The target was an rRNA methyltransferase from Bacillales, or possibly one domain of it. Its site was largely helical, with adjoining strands and a C-terminal loop, and offered aliphatic side chains bordered by acidic ones. The binder was a nanobody, and residues are numbered sequentially along each chain.

Target sequence: MWIKGNGRLISITDESRVKFRTNISKSILDQLNKLAIENNTHVNYLIESGLVAVLSEGFISYNKELRPKDRVQYKTTYDKDLLENVKQFAKQHGLFINDVIEYSVKHINLENIKNSAYRNRVE

Starting nanobody: QVQLQESGGGLVQPGGSLRLSCAASGFDFSNNWMNWVRQAPGEGREWVSSIRGSDGSTYYADSVKGRFTIARDNVKNTLYLLMDSLKSDDTAVYYCARSYMPPRGLIDTFFSWGQGTQVTVSS

Predicted complex (target, then binder):
Amino acid sequence: MWIKGNGRLISITDESRVKFRTNISKSILDQLNKLAIENNTHVNYLIESGLVAVLSEGFISYNKELRPKDRVQYKTTYDKDLLENVKQFAKQHGLFINDVIEYSVKHINLENIKNSAYRNRVE
Amino acid sequence: QVQLQESGGGLVQPGGSLRLSCAASGFDFSNNWMNWVRQAPGEGREWVSSIRGSDGSTYYADSVKGRFTIARDNVKNTLYLLMDSLKSDDTAVYYCARSYMPPRGLIDTFFSWGQGTQVTVSS
């Protein structure tokens, strides 16, 4: 699908975000909740930061034998375009989407999160 | 290999208009957020406008709403910025940038940049 922008100012809603359910390690979710509190942010933003980093590097070194055994249901919102890119990346590497999400947690750049929050507060 | 090439900058009088273009190659243009970011002399980079790949939704910084129009042509893989009612404060180098998600909340998500094109608004 190709789209021409019409150039008019449009009142922006969060309709660009989609709900997505998957199963994520409880241990990893607990770590993410702790990081979110410590950095005054939300778990889904942390996940998205890590996913952007992994997609930008274009590399994933994943050991399927180390898949966690404590996966639990986790539903949150993601940017629609980001999620589509993650789906394609997972397929390209023969992985599940939650494999990529869990791998991305160690690639979260906390300095980027802090910088974004700081810049938004100054405005 | 990702390439972004801006053009269309120049010297213009206050109240004038310019159209910037950004030719893109080496990635799936239609699936990516495309962005304009500017940098005035001696200042940090400032987000200007974004357009979503999947549905063409447009977003503008408060400083440019009503004066600037972002557009994309997915057949030509070209991003545009139509700038009307230009003011001296609009003087900057304008960069086109690629992202996987909107810059709101995660301003450092841009990962491919053009070389920039100079816009100077001076009487």

All structures and outcomes described here were computed, and none was confirmed by experiment.

The starting design, the first baseline, bound mainly through CDR3 in the model. Its Tyr100 lay against target Val52, Leu55, Leu82 and Asn85, and its Met101 against target Glu48, Val52, Asp79 and Leu82. From CDR1 and CDR2, binder Trp33, Arg52 and Ser54 made polar contacts with target Asp81.

With Ile107Leu, recognition of the target was predicted to deteriorate. Binder Ile107, in CDR3, had no steady partner, and the leucine variant could not be placed reliably, so the contacts left the loss unexplained. The baseline stood.

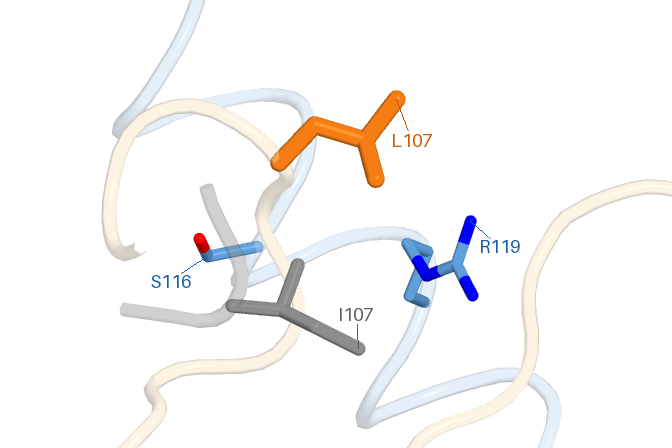
Ile107Leu is overlaid on the baseline pose near target Ser116 and Arg119, with the old side chain gray, the new one orange and target residues blue. These views use one predicted model apiece and draw its polar contacts as dashes; the text follows the consensus of the predictions, so the two can differ.

The variant combining Asn32Leu, Pro102Tyr, Ile107Leu and Asp108Ser was a stronger predicted binder than the baseline. Binder Pro102 had rested on target Asp79; in a shifted pose, Tyr102 made a backbone hydrogen bond to it and lay against target Ser16. Binder Leu107 gained packing and a backbone hydrogen bond at target Ser116, while Ser108 gave up the aspartate's contact with target Asn112. Binder Leu32 had no steady partner, and Ser54 lost its bond to target Asp81. Since Ile107Leu alone had been unfavorable, its effect probably depended on its neighbors, or was outweighed by theirs. All four swaps were carried forward.

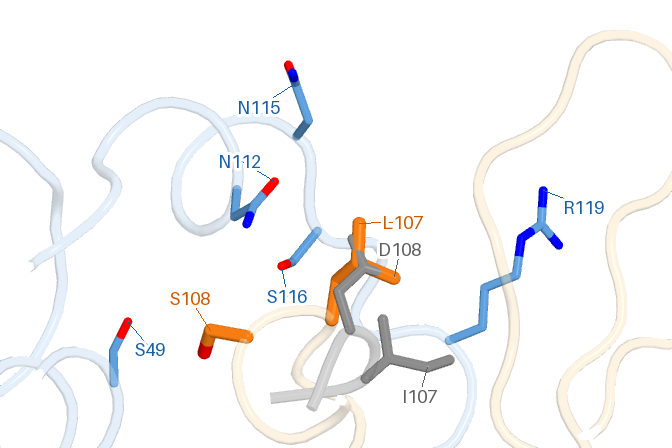
Asp108Ser and Ile107Leu are shown with target Ser49, Asn112 and Ser116.

Trp33Asn and Tyr100Ala came next, and predicted binding worsened greatly. Binder Trp33 had hydrogen-bonded to target Asp81, while binder Tyr100 had packed against target Leu55, Leu82 and Asn85 and bonded to the backbones of both leucines. No dependable pose remained. Losing two aromatic rings plausibly removed much of the fit, though their shares could not be separated. Neither swap was kept.

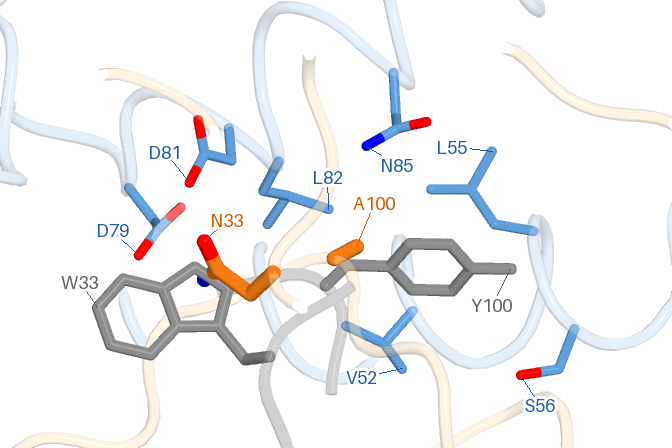
Tyr100Ala and Trp33Asn are shown with target Leu55, Asp81, Leu82 and Asn85.

With Tyr100Arg alone, the nanobody was expected to bind far less tightly. This swap isolated position 100, and again no reliable complex emerged. Arginine is large, but its flexible chain and charged tip were probably a poor substitute for a flat ring beside the target's leucines. Tyrosine stayed.

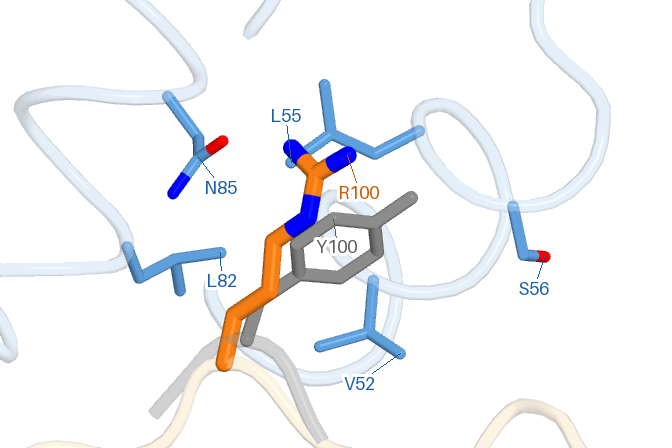
Tyr100Arg is overlaid on the baseline pose beside target Val52, Leu55 and Leu82.

Gly105Asp, compared with the baseline, gave better predicted binding. Binder Gly105 had only grazed target Tyr118, whereas the aspartate packed against both Tyr118 and Ser116 and hydrogen-bonded to the serine. As the pose shifted, binder Leu107 settled on target Asn112 and Asn115, and binder Leu106 left target Tyr45. A short hydrogen-bond acceptor appeared to suit this polar loop, and replacing glycine may also have restrained CDR3. The swap entered the baseline.

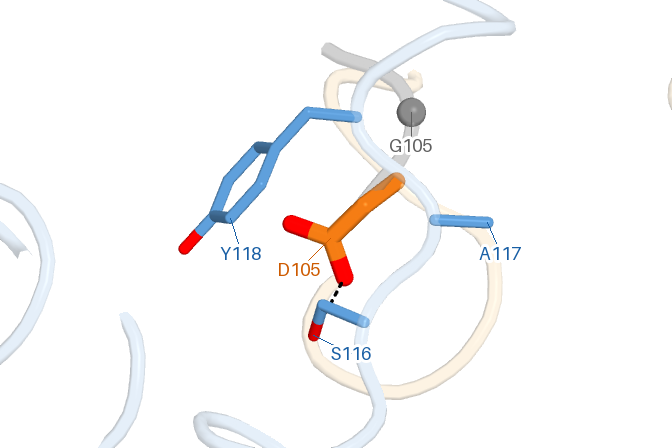
Gly105Asp is shown with target Ser116, Ala117 and Tyr118.

When Tyr102Arg, Leu106Ile, Leu107Pro and Ser108Thr were made together, predicted recognition continued about unaltered. Binder Arg102 kept the backbone bond to target Asp79 and added salt bridges to target Asp14 and Glu123. Binder Pro107 still touched target Asn112 but lost the backbone bond to it, while Thr108 met target Ser49 and Ile106 brushed target Tyr118. Gains and losses may have cancelled, and exposed salt bridges often contribute little. The baseline was retained.

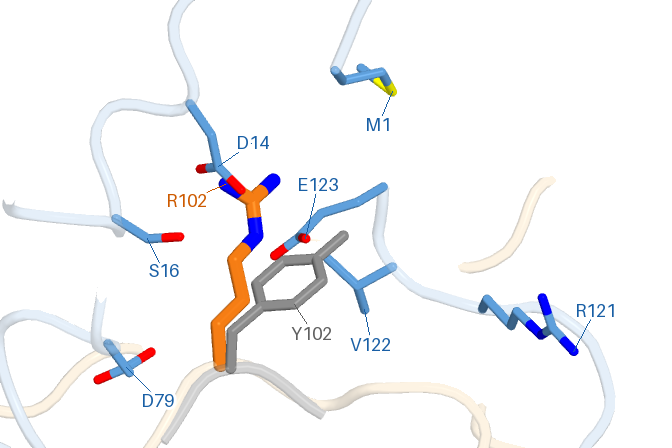
Tyr102Arg is shown with target Asp14, Ser16, Asp79 and Glu123.

The variant bearing Met101Thr, Tyr102Phe, Asp105Thr and Ser108Lys was a far weaker predicted binder and was dropped. It had no trustworthy pose, leaving only the old contacts as clues. Threonine may have been too short to replace binder Met101 against target Glu48, Asp79 and Leu82, and lysine may have crowded the place where binder Ser108 had skimmed target Ser49 and Val52.

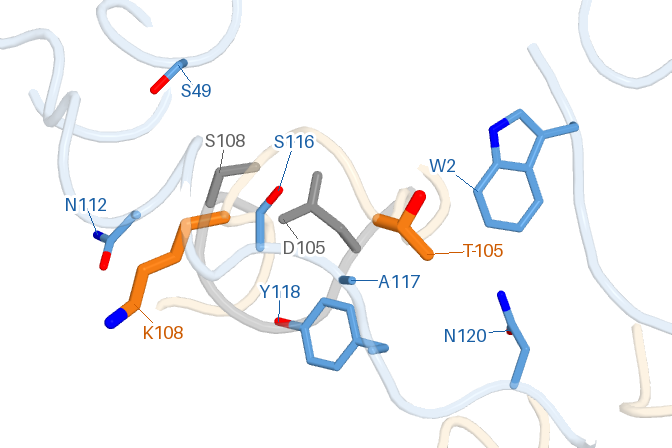
Asp105Thr and Ser108Lys are shown with target Ser49, Asn112, Ser116 and Tyr118.

For Arg52Lys, Tyr100Trp, Tyr102Ile and Leu107Asp, the computed consequence was worse binding. Binder Trp100 preserved much of the tyrosine's packing, but Lys52 lacked the salt bridge to target Asp81, and Ile102 the backbone bond to target Asp79. Binder Asp107 traded a backbone bond with target Asn112 for a salt bridge with target Arg119, and binder Asp105 lost its bond to target Ser116. The new contacts of the shifted pose apparently did not repay these losses, and the baseline stood.

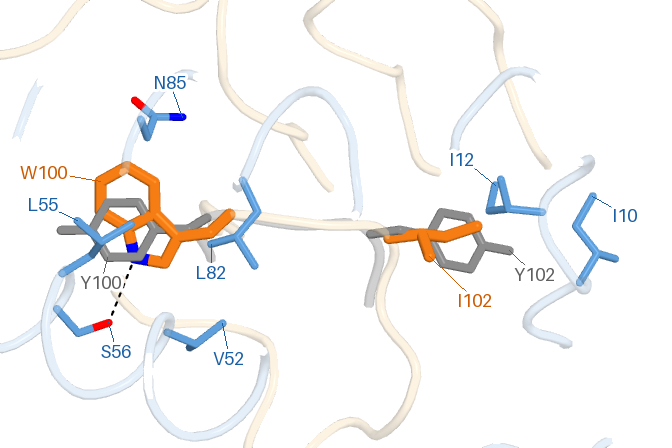
Tyr100Trp and Tyr102Ile are shown with target Ile10, Leu55, Ser56 and Leu82.

With Arg52Tyr and Asp105Gly, the nanobody was expected to bind much less tightly. The first swap removed the charge paired with target Asp81, and the second undid the favorable change beside target Ser116. No convincing pose survived. Both probably contributed, and neither was adopted.

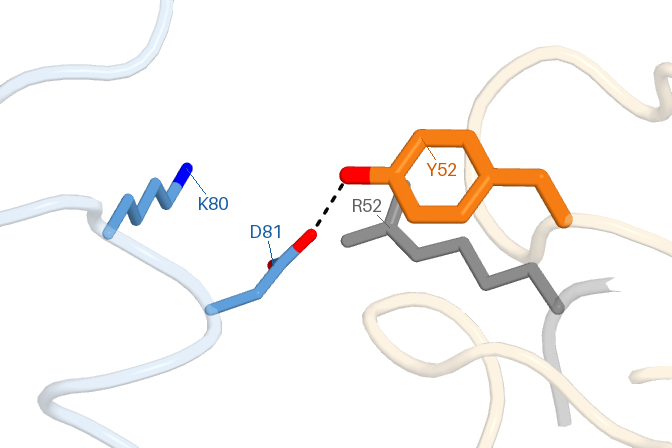
Arg52Tyr is shown with target Lys80 and Asp81.

Tyr59Asn with Leu107Phe gave predicted binding roughly equivalent to the baseline's. Binder position 59 had no steady contact before or after. Binder Phe107 kept the leucine's backbone bond to target Asn112 and extended its packing to target Ser116, while binder Asp105 lost its hydrogen bond to that serine. That bond therefore seemed replaceable, and the larger ring tolerable. The swaps were not carried forward.

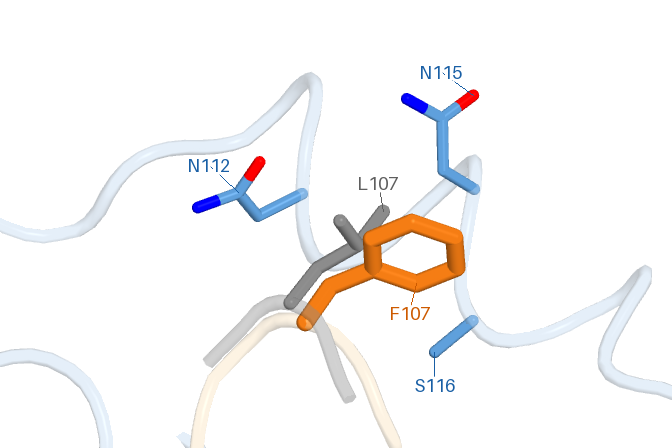
Leu107Phe is shown with target Asn112, Asn115 and Ser116.

Once Met101Lys and Arg104Trp were introduced, recognition was predicted to deteriorate sharply, and the nanobody could not be positioned with confidence. Binder Arg104 had lain on target Tyr45 and formed a salt bridge with target Glu48, despite the like charge of target Arg17 nearby. Tryptophan could not supply that bridge, and lysine put a charge where methionine had touched target Leu82. Either could explain the loss, and both were discarded.

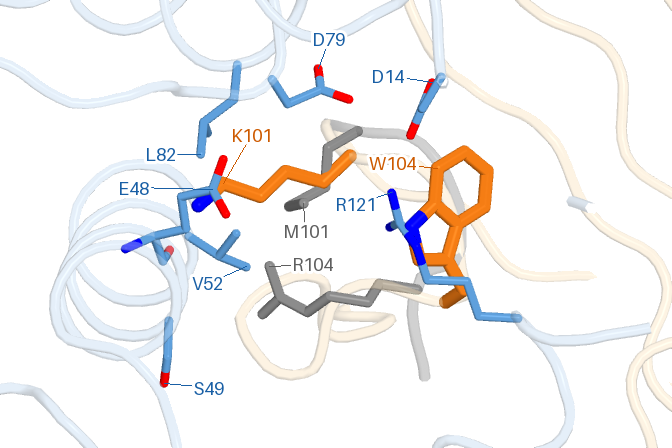
Arg104Trp and Met101Lys are overlaid on the baseline pose with target Glu48, Asp79 and Leu82.

The Asn31Ser and Phe111Val variant, set against the baseline, was a stronger predicted binder. Binder Ser31 gave up a faint contact with target Asn85, and Val111 rested on target Ser56 as phenylalanine had. Elsewhere, binder Met101 gained packing on target Val52 and Leu107 a backbone bond to target Ser116, though binder Tyr100 stopped packing on target Leu82. Smaller side chains may have let CDR3 seat more favorably. Both swaps joined the baseline.

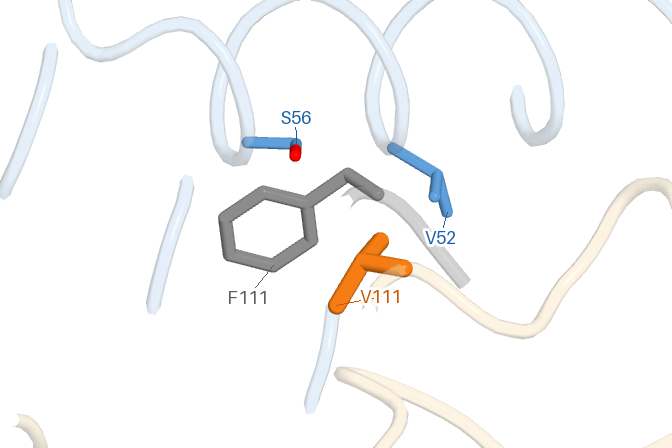
Phe111Val is shown with target Val52 and Ser56.

Gly56Asp, Tyr100Met, Tyr102Asp and Leu106Asp followed, and modelled binding worsened greatly, with no credible pose. Methionine could not reproduce the hydrogen bond from binder Tyr100 to the backbone of target Leu55. The added carboxylates may also have been repelled by the acidic site, especially at binder position 102, next to target Asp79. The baseline was unchanged.

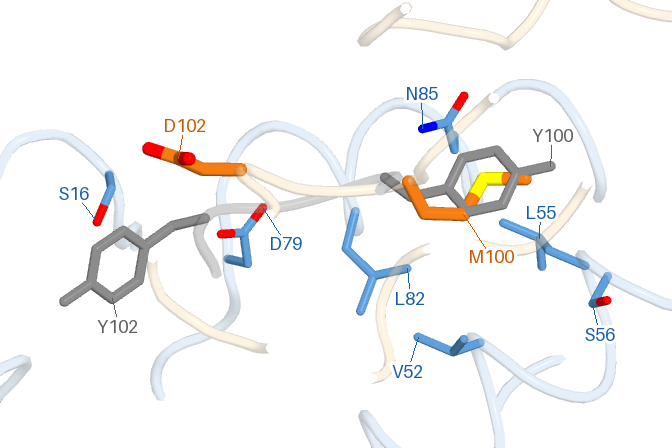
Tyr100Met and Tyr102Asp are shown with target Leu55, Asp79 and Leu82.

With Phe29Leu and Phe110Leu, the nanobody was expected to bind more tightly. Neither position touched the target steadily before or after, so any effect was presumably indirect, perhaps through loop packing. In the shifted pose, binder Tyr100 reached target Ser56, Tyr102 reached target Val122, and Leu107 regained its backbone bond to target Asn112. Binder Trp33 lost packing on target Asp81. Both swaps were carried forward.

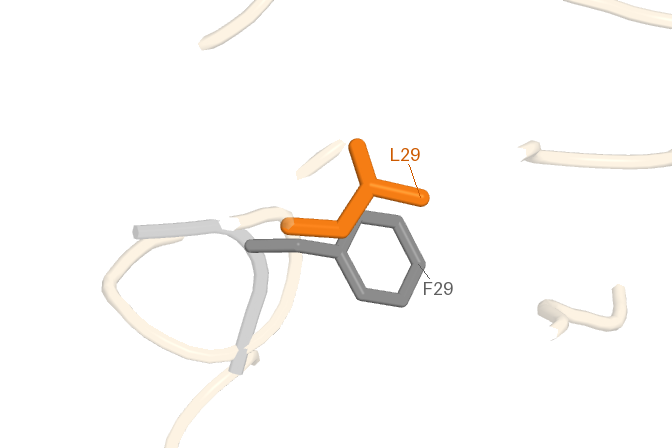
Phe29Leu is shown, with no target residue close enough to be drawn.

Leu32Phe, Met101Ile, Tyr102Asn and Ser108Asp together gave far worse predicted binding than the baseline and were not kept. No reliable complex was obtained. Branched isoleucine may have fitted poorly where binder Met101 had spanned target Glu48, Val52, Asp79 and Leu82, and asparagine may have forfeited the packing of binder Tyr102 on target Val122. No single cause was isolated.

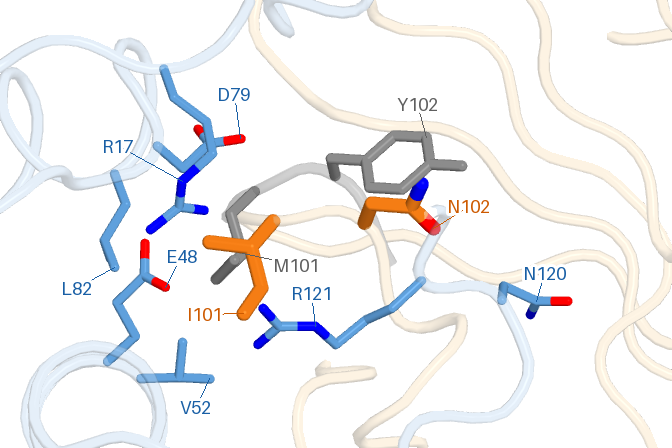
Met101Ile and Tyr102Asn are shown with target Glu48, Val52, Asp79 and Leu82.

The best design overall carried Phe29Leu, Asn31Ser, Asn32Leu, Pro102Tyr, Gly105Asp, Ile107Leu, Asp108Ser, Phe110Leu and Phe111Val. It was predicted to bind far better than the starting nanobody, through a confidently modelled interface.

Final nanobody: QVQLQESGGGLVQPGGSLRLSCAASGFDLSSLWMNWVRQAPGEGREWVSSIRGSDGSTYYADSVKGRFTIARDNVKNTLYLLMDSLKSDDTAVYYCARSYMYPRDLLSTLVSWGQGTQVTVSS

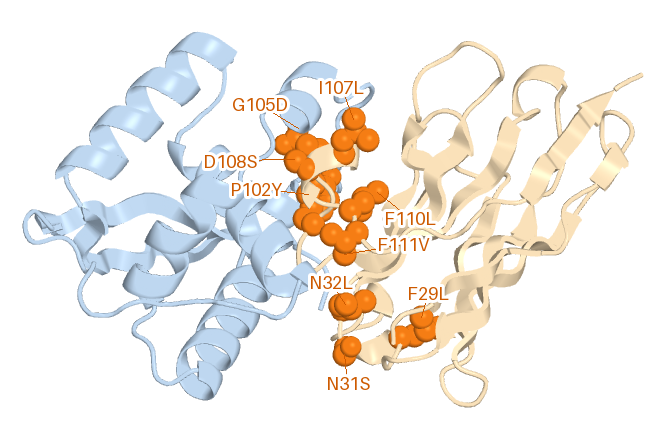
The final complex is shown with the target pale blue, the binder pale orange and the side chains that differ from the start as orange spheres.

The predictions favored an interface centered on binder Tyr100 and Met101: an aromatic ring with a hydrogen-bonding tip at target Leu55, and a flexible, unbranched, nonpolar chain across target Val52 and Leu82. Around these, they favored binder Trp33 and Arg52 facing target Asp81, and binder Arg104 facing target Glu48. Of these positions, only 100 was varied alone.

Farther along CDR3, the predictions favored aspartate over glycine at 105, beside target Ser116, and a small neutral residue at 108. Binder positions 102 and 107 accepted more variety, with tyrosine or arginine keeping the backbone bond to target Asp79, and leucine or phenylalanine the one to target Asn112. Smaller aliphatic residues at binder positions 29, 110 and 111 accompanied predicted gains. The changes to avoid were loss of the ring at 100 and, on the evidence of combined swaps only, replacement of binder Met101, removal of either salt-bridging arginine, or a charge at 108.